Biochemist: A glutamate on one strand of the target, a YCII-related domain-containing protein, takes hydrogen bonds from both the backbone and a side chain of our nanobody's CDR2 loop.

The target is: MEYMILIYADEARYEAMEEGQMASLMAEFAGYTQALEAAGVLRGGGELAPVGSATSVRVRNGKPVVTDGPFAETKEQLGGYYLLACANLDEALVWAGRCPVASLGTIEVRPVTA

The starting binder is: DVQLVESGGGLVHPGGSLRLSCAASGRSVELYSNGWFRQAPGKDREFVAAISRFLGLTYYADSVQGRFTISRDNDKNSVYLQMNSLKPEDTAVYYCAAAKFFYDPYSSEDYDYWGRGTQVTVSS

Here is the predicted structure of the unmutated complex.
């Protein structure tokens, strides 16, 4: 079964990190990605550009409404994701808890149905 | 701005191995997503491999999948391309590249900074 691992963090705090702290976090993520690959569970992933680069689109009364920025303003912003193939939710939650951001932000685990 | 210098190219027999290095200076290599491209004489530059900046996600051309491995060494401020099971068709000048963001890691147009290249020749 496939699960999305959605990585949320406070982008402003993240960007304010000292260079050494940022480098350490990136090394932890590289190790985490390698562990996912080695376990054979990694199916995909992506890094998102800063939230300020988002564009939101809605259609109302047959007309597109295009707005700069994310559709919701939140304390933590979606910054990246993995797509994992796990046997069950419990396995996906174990991986989510090991994600380097789990202690600094929030990891949302969402089953993929199609 | 980051400066990139490739090394490790050379002449090797089919089936052999080489390790290319891309030394970064001016800025840390971890501030960028990194890629390797190659260009044979008379051909367009083609994608080989890439590694994303933050998560370390890797991407490979179909022609090198399973034979080549991209990696990054923070301590040496360098990106590597380990090339195994080399074939004559791998003969090219190999370029290291860097981008602040990937929109299409396979497209050379996404990369802002380039090295001068290193020659790899696979010959009997």

What surrounds that glutamate?

Structural biologist: Every structure and binding outcome here is computed rather than measured. Numbering runs sequentially along each chain, with no antibody scheme. The glutamate is target E47, hydrogen-bonded by binder S52 and the backbones of F54 and L55. Those two nonpolar side chains lie among target residues including M26, F29 and Y82, while binder E30, in CDR1, rests against a target helix.

Biochemist: What do S28Y, F54Y and L55I together do to the strength of the complex?

Structural biologist: They are predicted to weaken it greatly. Binder S28 only grazes target E19, whereas F54 and L55 are central. The mutant has no reliable pose, so contacts cannot tell us which mutation is responsible.

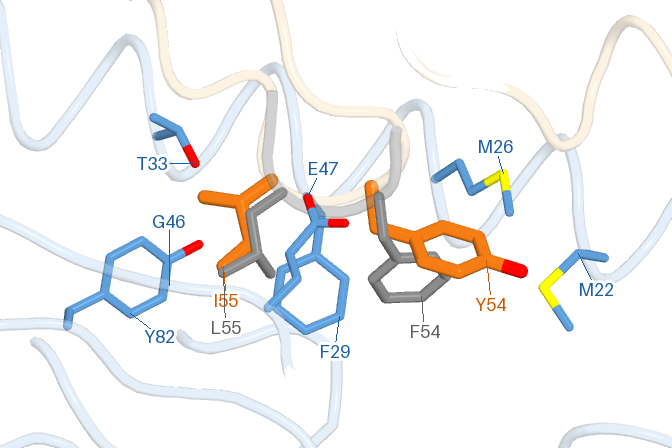
L55I and F54Y laid onto the earlier pose near target M26, F29, E47 and Y82, with old side chains gray, new ones orange and target residues blue. The close-ups each come from a single predicted structure, whose polar contacts are dashed; the description keeps to bonds found in a majority of the models.

Biochemist: Does the E30M mutant outperform the starting binder?

Structural biologist: Yes, by a wide predicted margin, and it becomes the working design. Methionine keeps the contacts with target A23 and M26 and adds A27. This helix face is nonpolar, so it probably suits a flexible hydrophobic chain better than a carboxylate. Binder R27 also gains a salt bridge to target E19, and binder L31 settles against target E19 and M22, although binder F54 loses target M22 and L25.

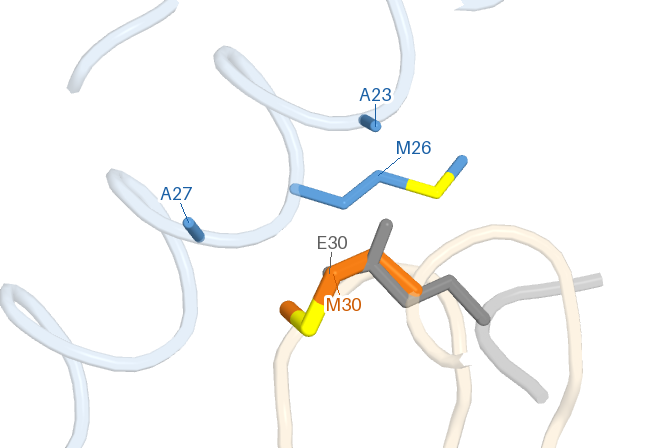
E30M beside target A23, M26 and A27.

Biochemist: Tell me whether F54L affects binding.

Structural biologist: It seems to: predicted binding weakens. Leucine keeps target F29 and the backbone bond to E47, but trades packing against E47 for Y14 and L25. Binder R27 and L31 lose target E19, suggesting that removing the ring also disturbs CDR1.

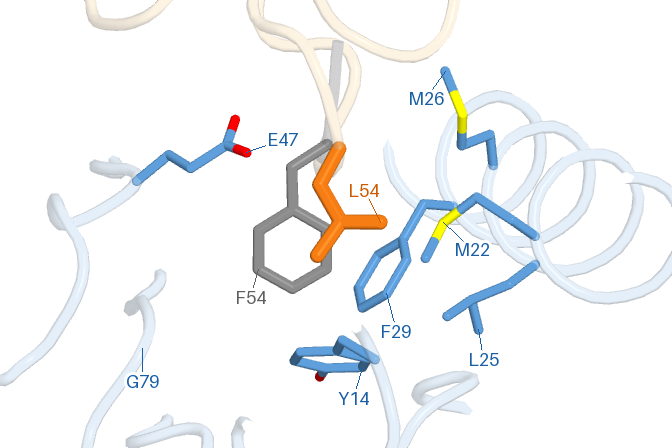
F54L among target Y14, L25, F29 and E47.

Biochemist: What do L31G, L55I and L57S do to the complex?

Structural biologist: They weaken it sharply in the prediction. Binder G31 gives up target E19 and M22, binder S57 leaves target G45 and G46, and binder I55 lacks the backbone bonds to target T33 and E47. The pose shifts, and binder S52 and F54 lose their bonds to that glutamate too. New contacts, including a salt bridge from binder R53, apparently cannot compensate.

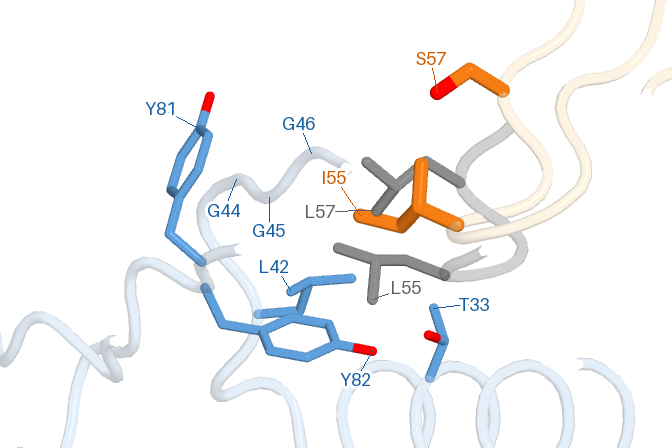
L55I and L57S near target T33, G45, G46 and Y82.

Biochemist: Does the mutant with R53Q, F54Y and L55S outperform the working design?

Structural biologist: No, it is predicted to underperform badly, and it finds no dependable pose. Serine cannot supply leucine's nonpolar surface for target F29 and Y82, and tyrosine brings a hydroxyl into largely hydrophobic surroundings. Either could matter, but none of these mutations is isolated.

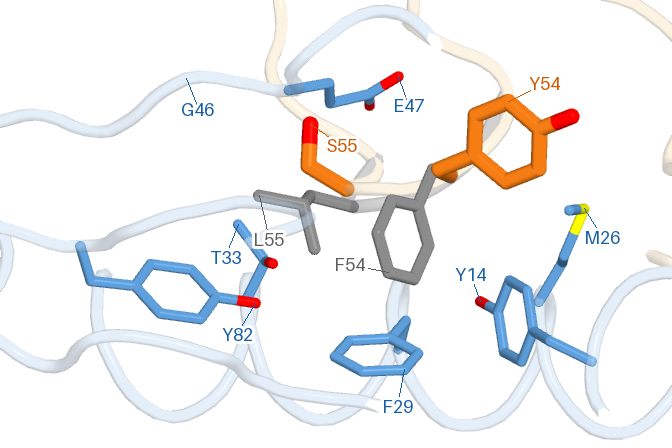
L55S and F54Y laid onto the earlier pose near target F29, E47 and Y82.

Biochemist: Tell me whether M30W, S52P and F54L affect binding.

Structural biologist: They seem to: modelled binding is much weaker. Binder W30 extends along the helix to target A30, but proline has no hydroxyl to bond with target E47, and binder L55 loses its backbone bond there too. The damaged network may outweigh any added packing.

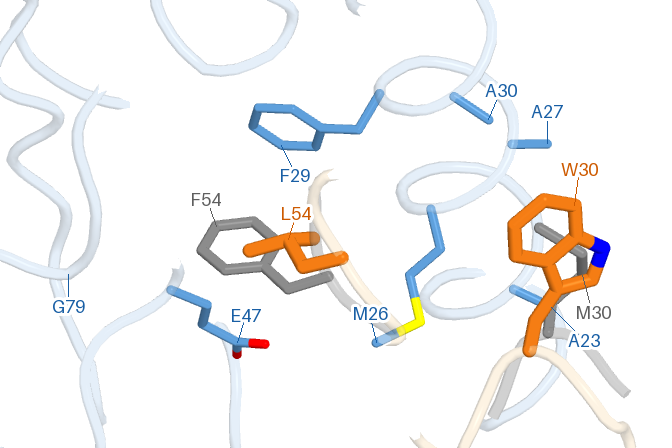
F54L and M30W with target M26, F29, A30 and E47.

Biochemist: What do F54S, G56H and T58K do to the strength of the complex?

Structural biologist: They are expected to reduce it greatly. Binder S54 hydrogen-bonds to target E47 but no longer covers target F29. Binder H56 meets target A30, while K58 on the binder has no steady partner. Binder S52 and L55 lose their bonds to the glutamate, and a salt bridge from binder R53 again appears to be a poor substitute.

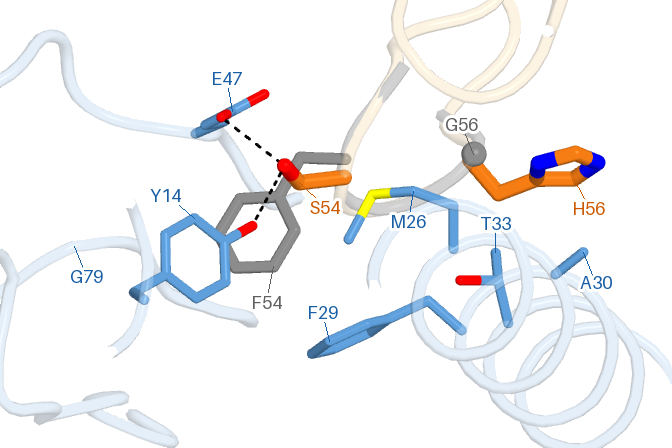
F54S and G56H near target M26, F29, A30 and E47.

Biochemist: Does R27Y bind better than the working design?

Structural biologist: No, it underperforms in the prediction. The salt bridge to target E19 disappears, and the uncharged tyrosine finds no lasting contact. That is the visible change, though it need not be the whole cause.

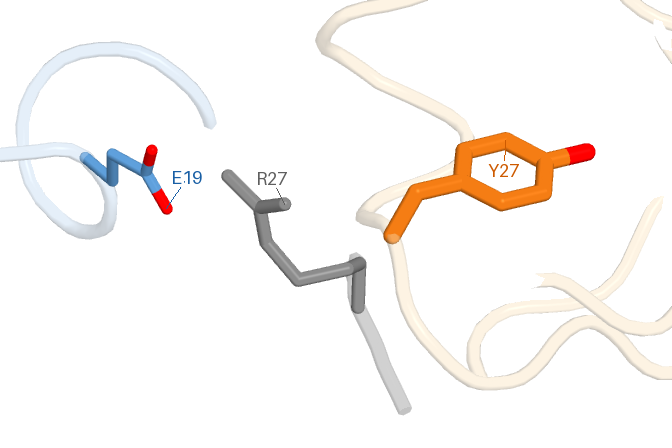
R27Y beside target E19.

Biochemist: Tell me whether R53F, G56A and F101Y change how it binds.

Structural biologist: They seem to: predicted binding improves, and all three join E30M in the working design. Binder R53 and G56 only skim the surface, whereas F53 rests on target M26 and A56 puts a methyl against target A30. Binder F54 now also reaches target I7 and G79. Neither residue at binder position 101 makes steady contact here. Better nonpolar coverage of the helix is a plausible reason, but the credit belongs to the set.

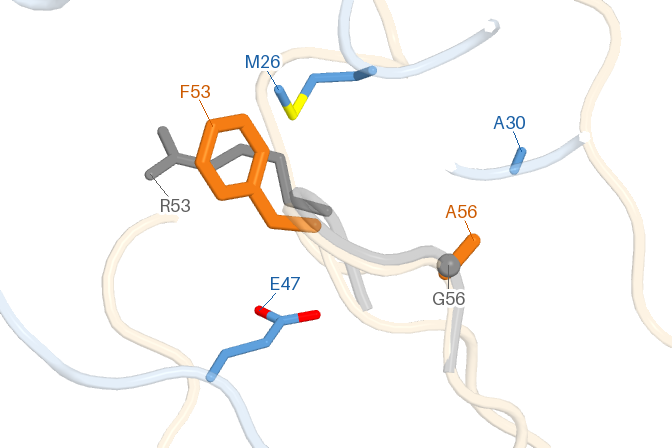
G56A and R53F with target M26, A30 and E47.

Biochemist: What does L31R do to the complex?

Structural biologist: It weakens it in the model. Leucine lies against target E19 and M22, while arginine merely brushes M17 and M22. The binder's R27 salt bridge goes too, as does the contact of binder F54 with target I7, so leucine may help seat its neighbours.

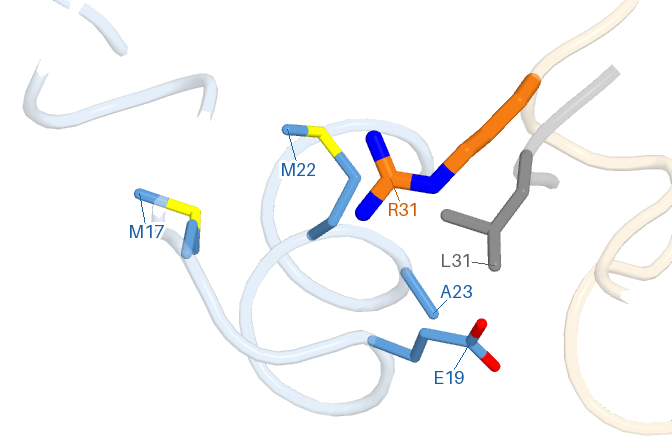
L31R near target M17, E19 and M22.

Biochemist: Does F54L outperform the working design now that binder F53 sits next to it?

Structural biologist: No, it is again predicted to bind less well. Leucine keeps the backbone bond to target E47 but touches target Y14 and L25 in place of I7 and G79, and CDR1 loses contacts with target E19 and A27. The flat ring seems to fit this arrangement better.

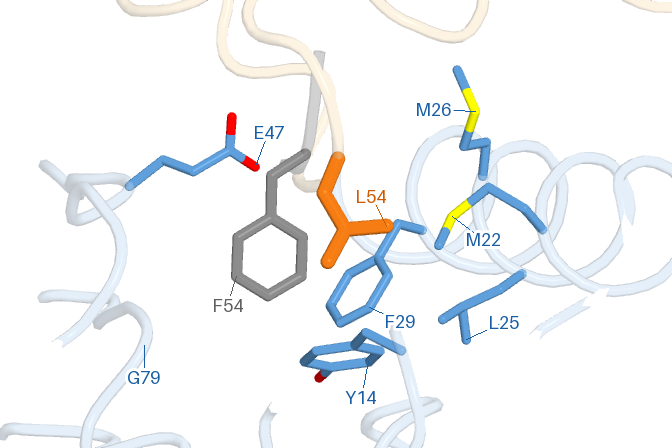
F54L among target Y14, L25, F29, E47 and G79.

Biochemist: Tell me whether combining M30I, L31R and F54L affects binding.

Structural biologist: It doesn't appear to: computed binding is about the same, so the working design stays. Binder R31 now hydrogen-bonds to the backbone of target Y14 and M17, binder I30 spreads onto target E19 and M22, and binder F53 adds a backbone bond to target E47. These gains may offset the missing ring and the lost salt bridge from binder R27. L31R and F54L each hurt alone, so the effects do not simply add.

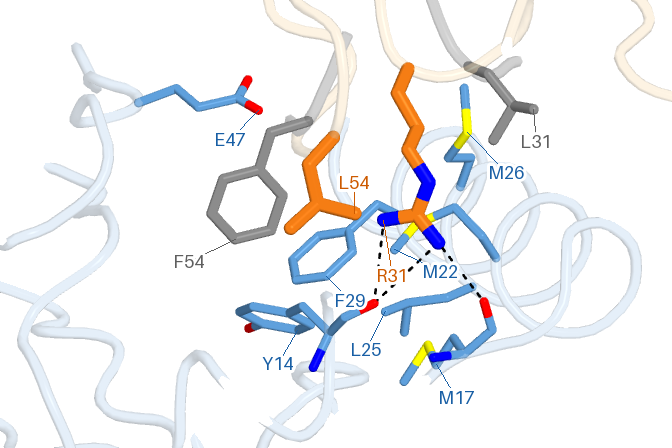
F54L and L31R with target Y14, M17, M22 and F29.

Biochemist: What do S52A, F54I and L57V do to the strength of the complex?

Structural biologist: They lower it severely in the prediction, leaving no trustworthy pose. Alanine removes the hydroxyl that bonds to target E47, while beta-branched residues replace the ring over target F29 and the leucine against target G45. Their separate costs are unknown.

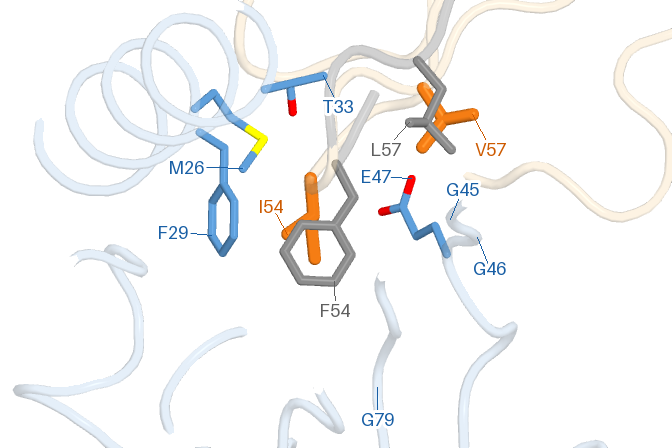
F54I and L57V laid onto the earlier pose near target F29, G45 and E47.

Biochemist: Does the mutant with F53W, F54L and A99V outperform the working design?

Structural biologist: No, its predicted binding is weaker. Binder W53 exchanges target M26 for M22 and gains a backbone bond to target E47, while binder position 99 stays out of contact. Binder L54 again misses target I7 and G79, and CDR1 loses the same contacts as with F54L alone, which may explain the result.

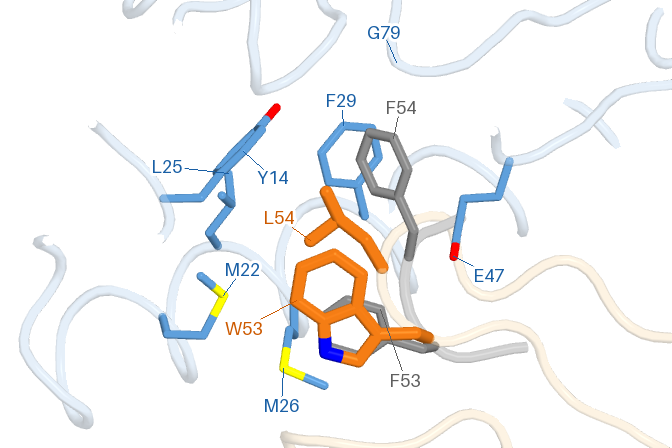
F54L and F53W near target M22, M26, F29 and E47.

Biochemist: Tell me whether M30I alone affects binding.

Structural biologist: It seems to: predicted binding weakens greatly. Isoleucine retains target A23 and M26 but misses A27. Binder L31 also loses target M22, and binder F54 loses target I7 and G79. With these neighbours, methionine's long, unbranched shape seems to matter beyond simple hydrophobicity.

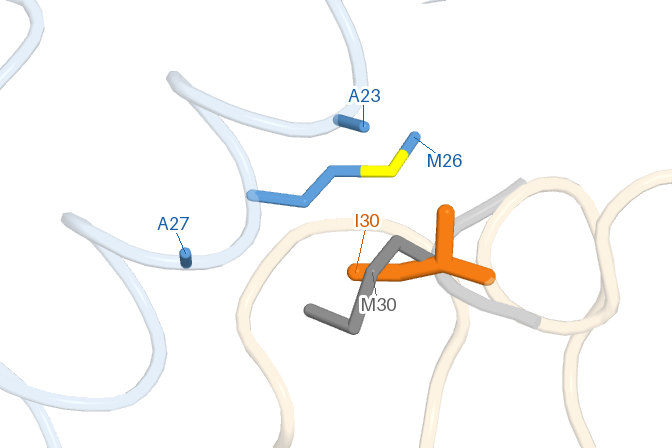
M30I beside target A23, M26 and A27.

Biochemist: What do L31Y, F54R and Y103V do to the complex?

Structural biologist: They make it far weaker in the model. Binder R54 keeps the backbone bond to target E47 and reaches target Y14 and the L48 backbone, but abandons the nonpolar contacts with target I7, M26 and F29. A charged group probably suits that patch poorly. Binder Y31 also hardly meets target E19, and binder V103 makes no steady contact, so the cost cannot be assigned to one mutation.

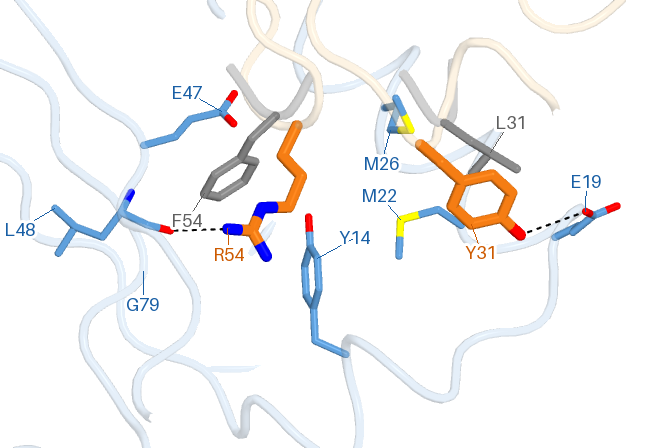
F54R and L31Y with target Y14, E19, E47 and L48.

Biochemist: Does R27V outperform the working design?

Structural biologist: No, they are predicted to perform alike, and arginine stays. Valine loses the salt bridge to target E19, so that bridge looks dispensable here. R27Y loses it too and fares worse, but in an earlier working design. The contacts don't explain the difference.

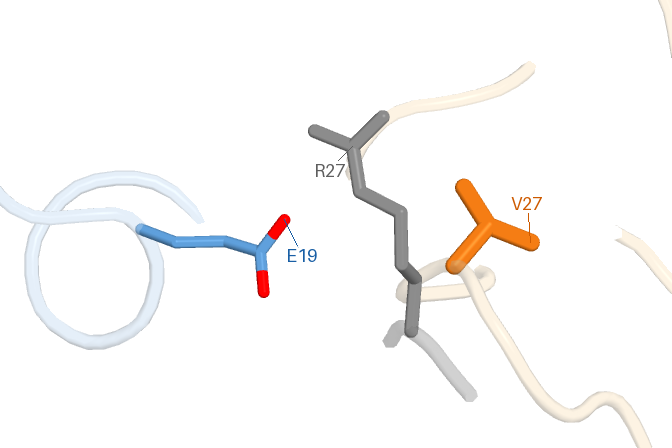
R27V beside target E19.

Biochemist: Tell me whether Y103I affects binding.

Structural biologist: It doesn't appear to in the prediction, and it is not carried forward. This CDR3 tyrosine only grazes target A49, and isoleucine has no steady partner, so there is probably little to lose.

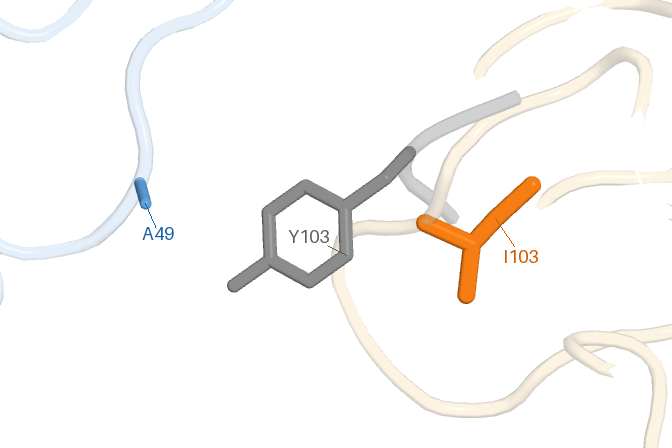
Y103I near target A49.

Biochemist: Which design comes out best overall?

Structural biologist: The one carrying E30M, R53F, G56A and F101Y. It is predicted to bind far better than the start, with moderate confidence in its modelled interface.

Its sequence is: DVQLVESGGGLVHPGGSLRLSCAASGRSVMLYSNGWFRQAPGKDREFVAAISFFLALTYYADSVQGRFTISRDNDKNSVYLQMNSLKPEDTAVYYCAAAKYFYDPYSSEDYDYWGRGTQVTVSS

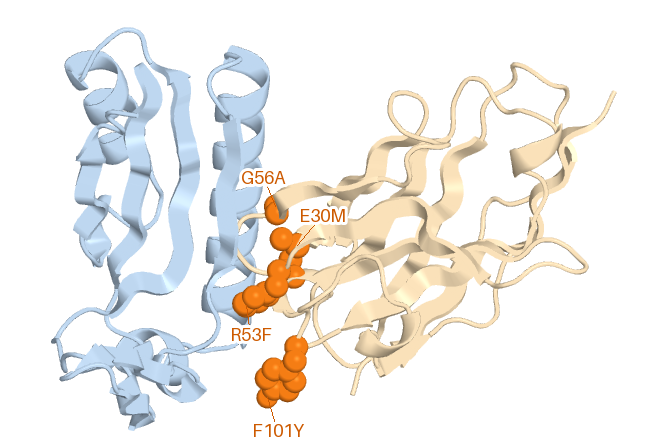
The whole final complex, with the target pale blue, the binder pale orange and the side chains changed by E30M, R53F, G56A and F101Y as orange spheres.

Biochemist: So what does this target want from a binder?

Structural biologist: The predictions favor hydrogen bonds to target E47, surrounded by well-fitted nonpolar packing. CDR2 carries the core: a serine hydroxyl at 52, backbone bonds from 54 and 55, phenylalanine at 54 against target I7, M26 and F29, and leucines at 55 and 57. The evidence for binder 52, 55 and 57 comes only from combined mutations.

Along the target helix, they favor methionine at binder 30 and leucine at 31, with phenylalanine at 53 and alanine at 56 supported as part of a set. CDR3 makes little contact, and the salt bridge from binder 27 can be spared in at least one setting.

They argue against glutamate at binder 30, against combinations that put polar or charged residues at 54, and against trading the hydrogen bonds to target E47 for a salt bridge. Even the conservative M30I and F54L are unfavorable alone, though they break even together with L31R, so these neighbouring side chains are best judged as a group.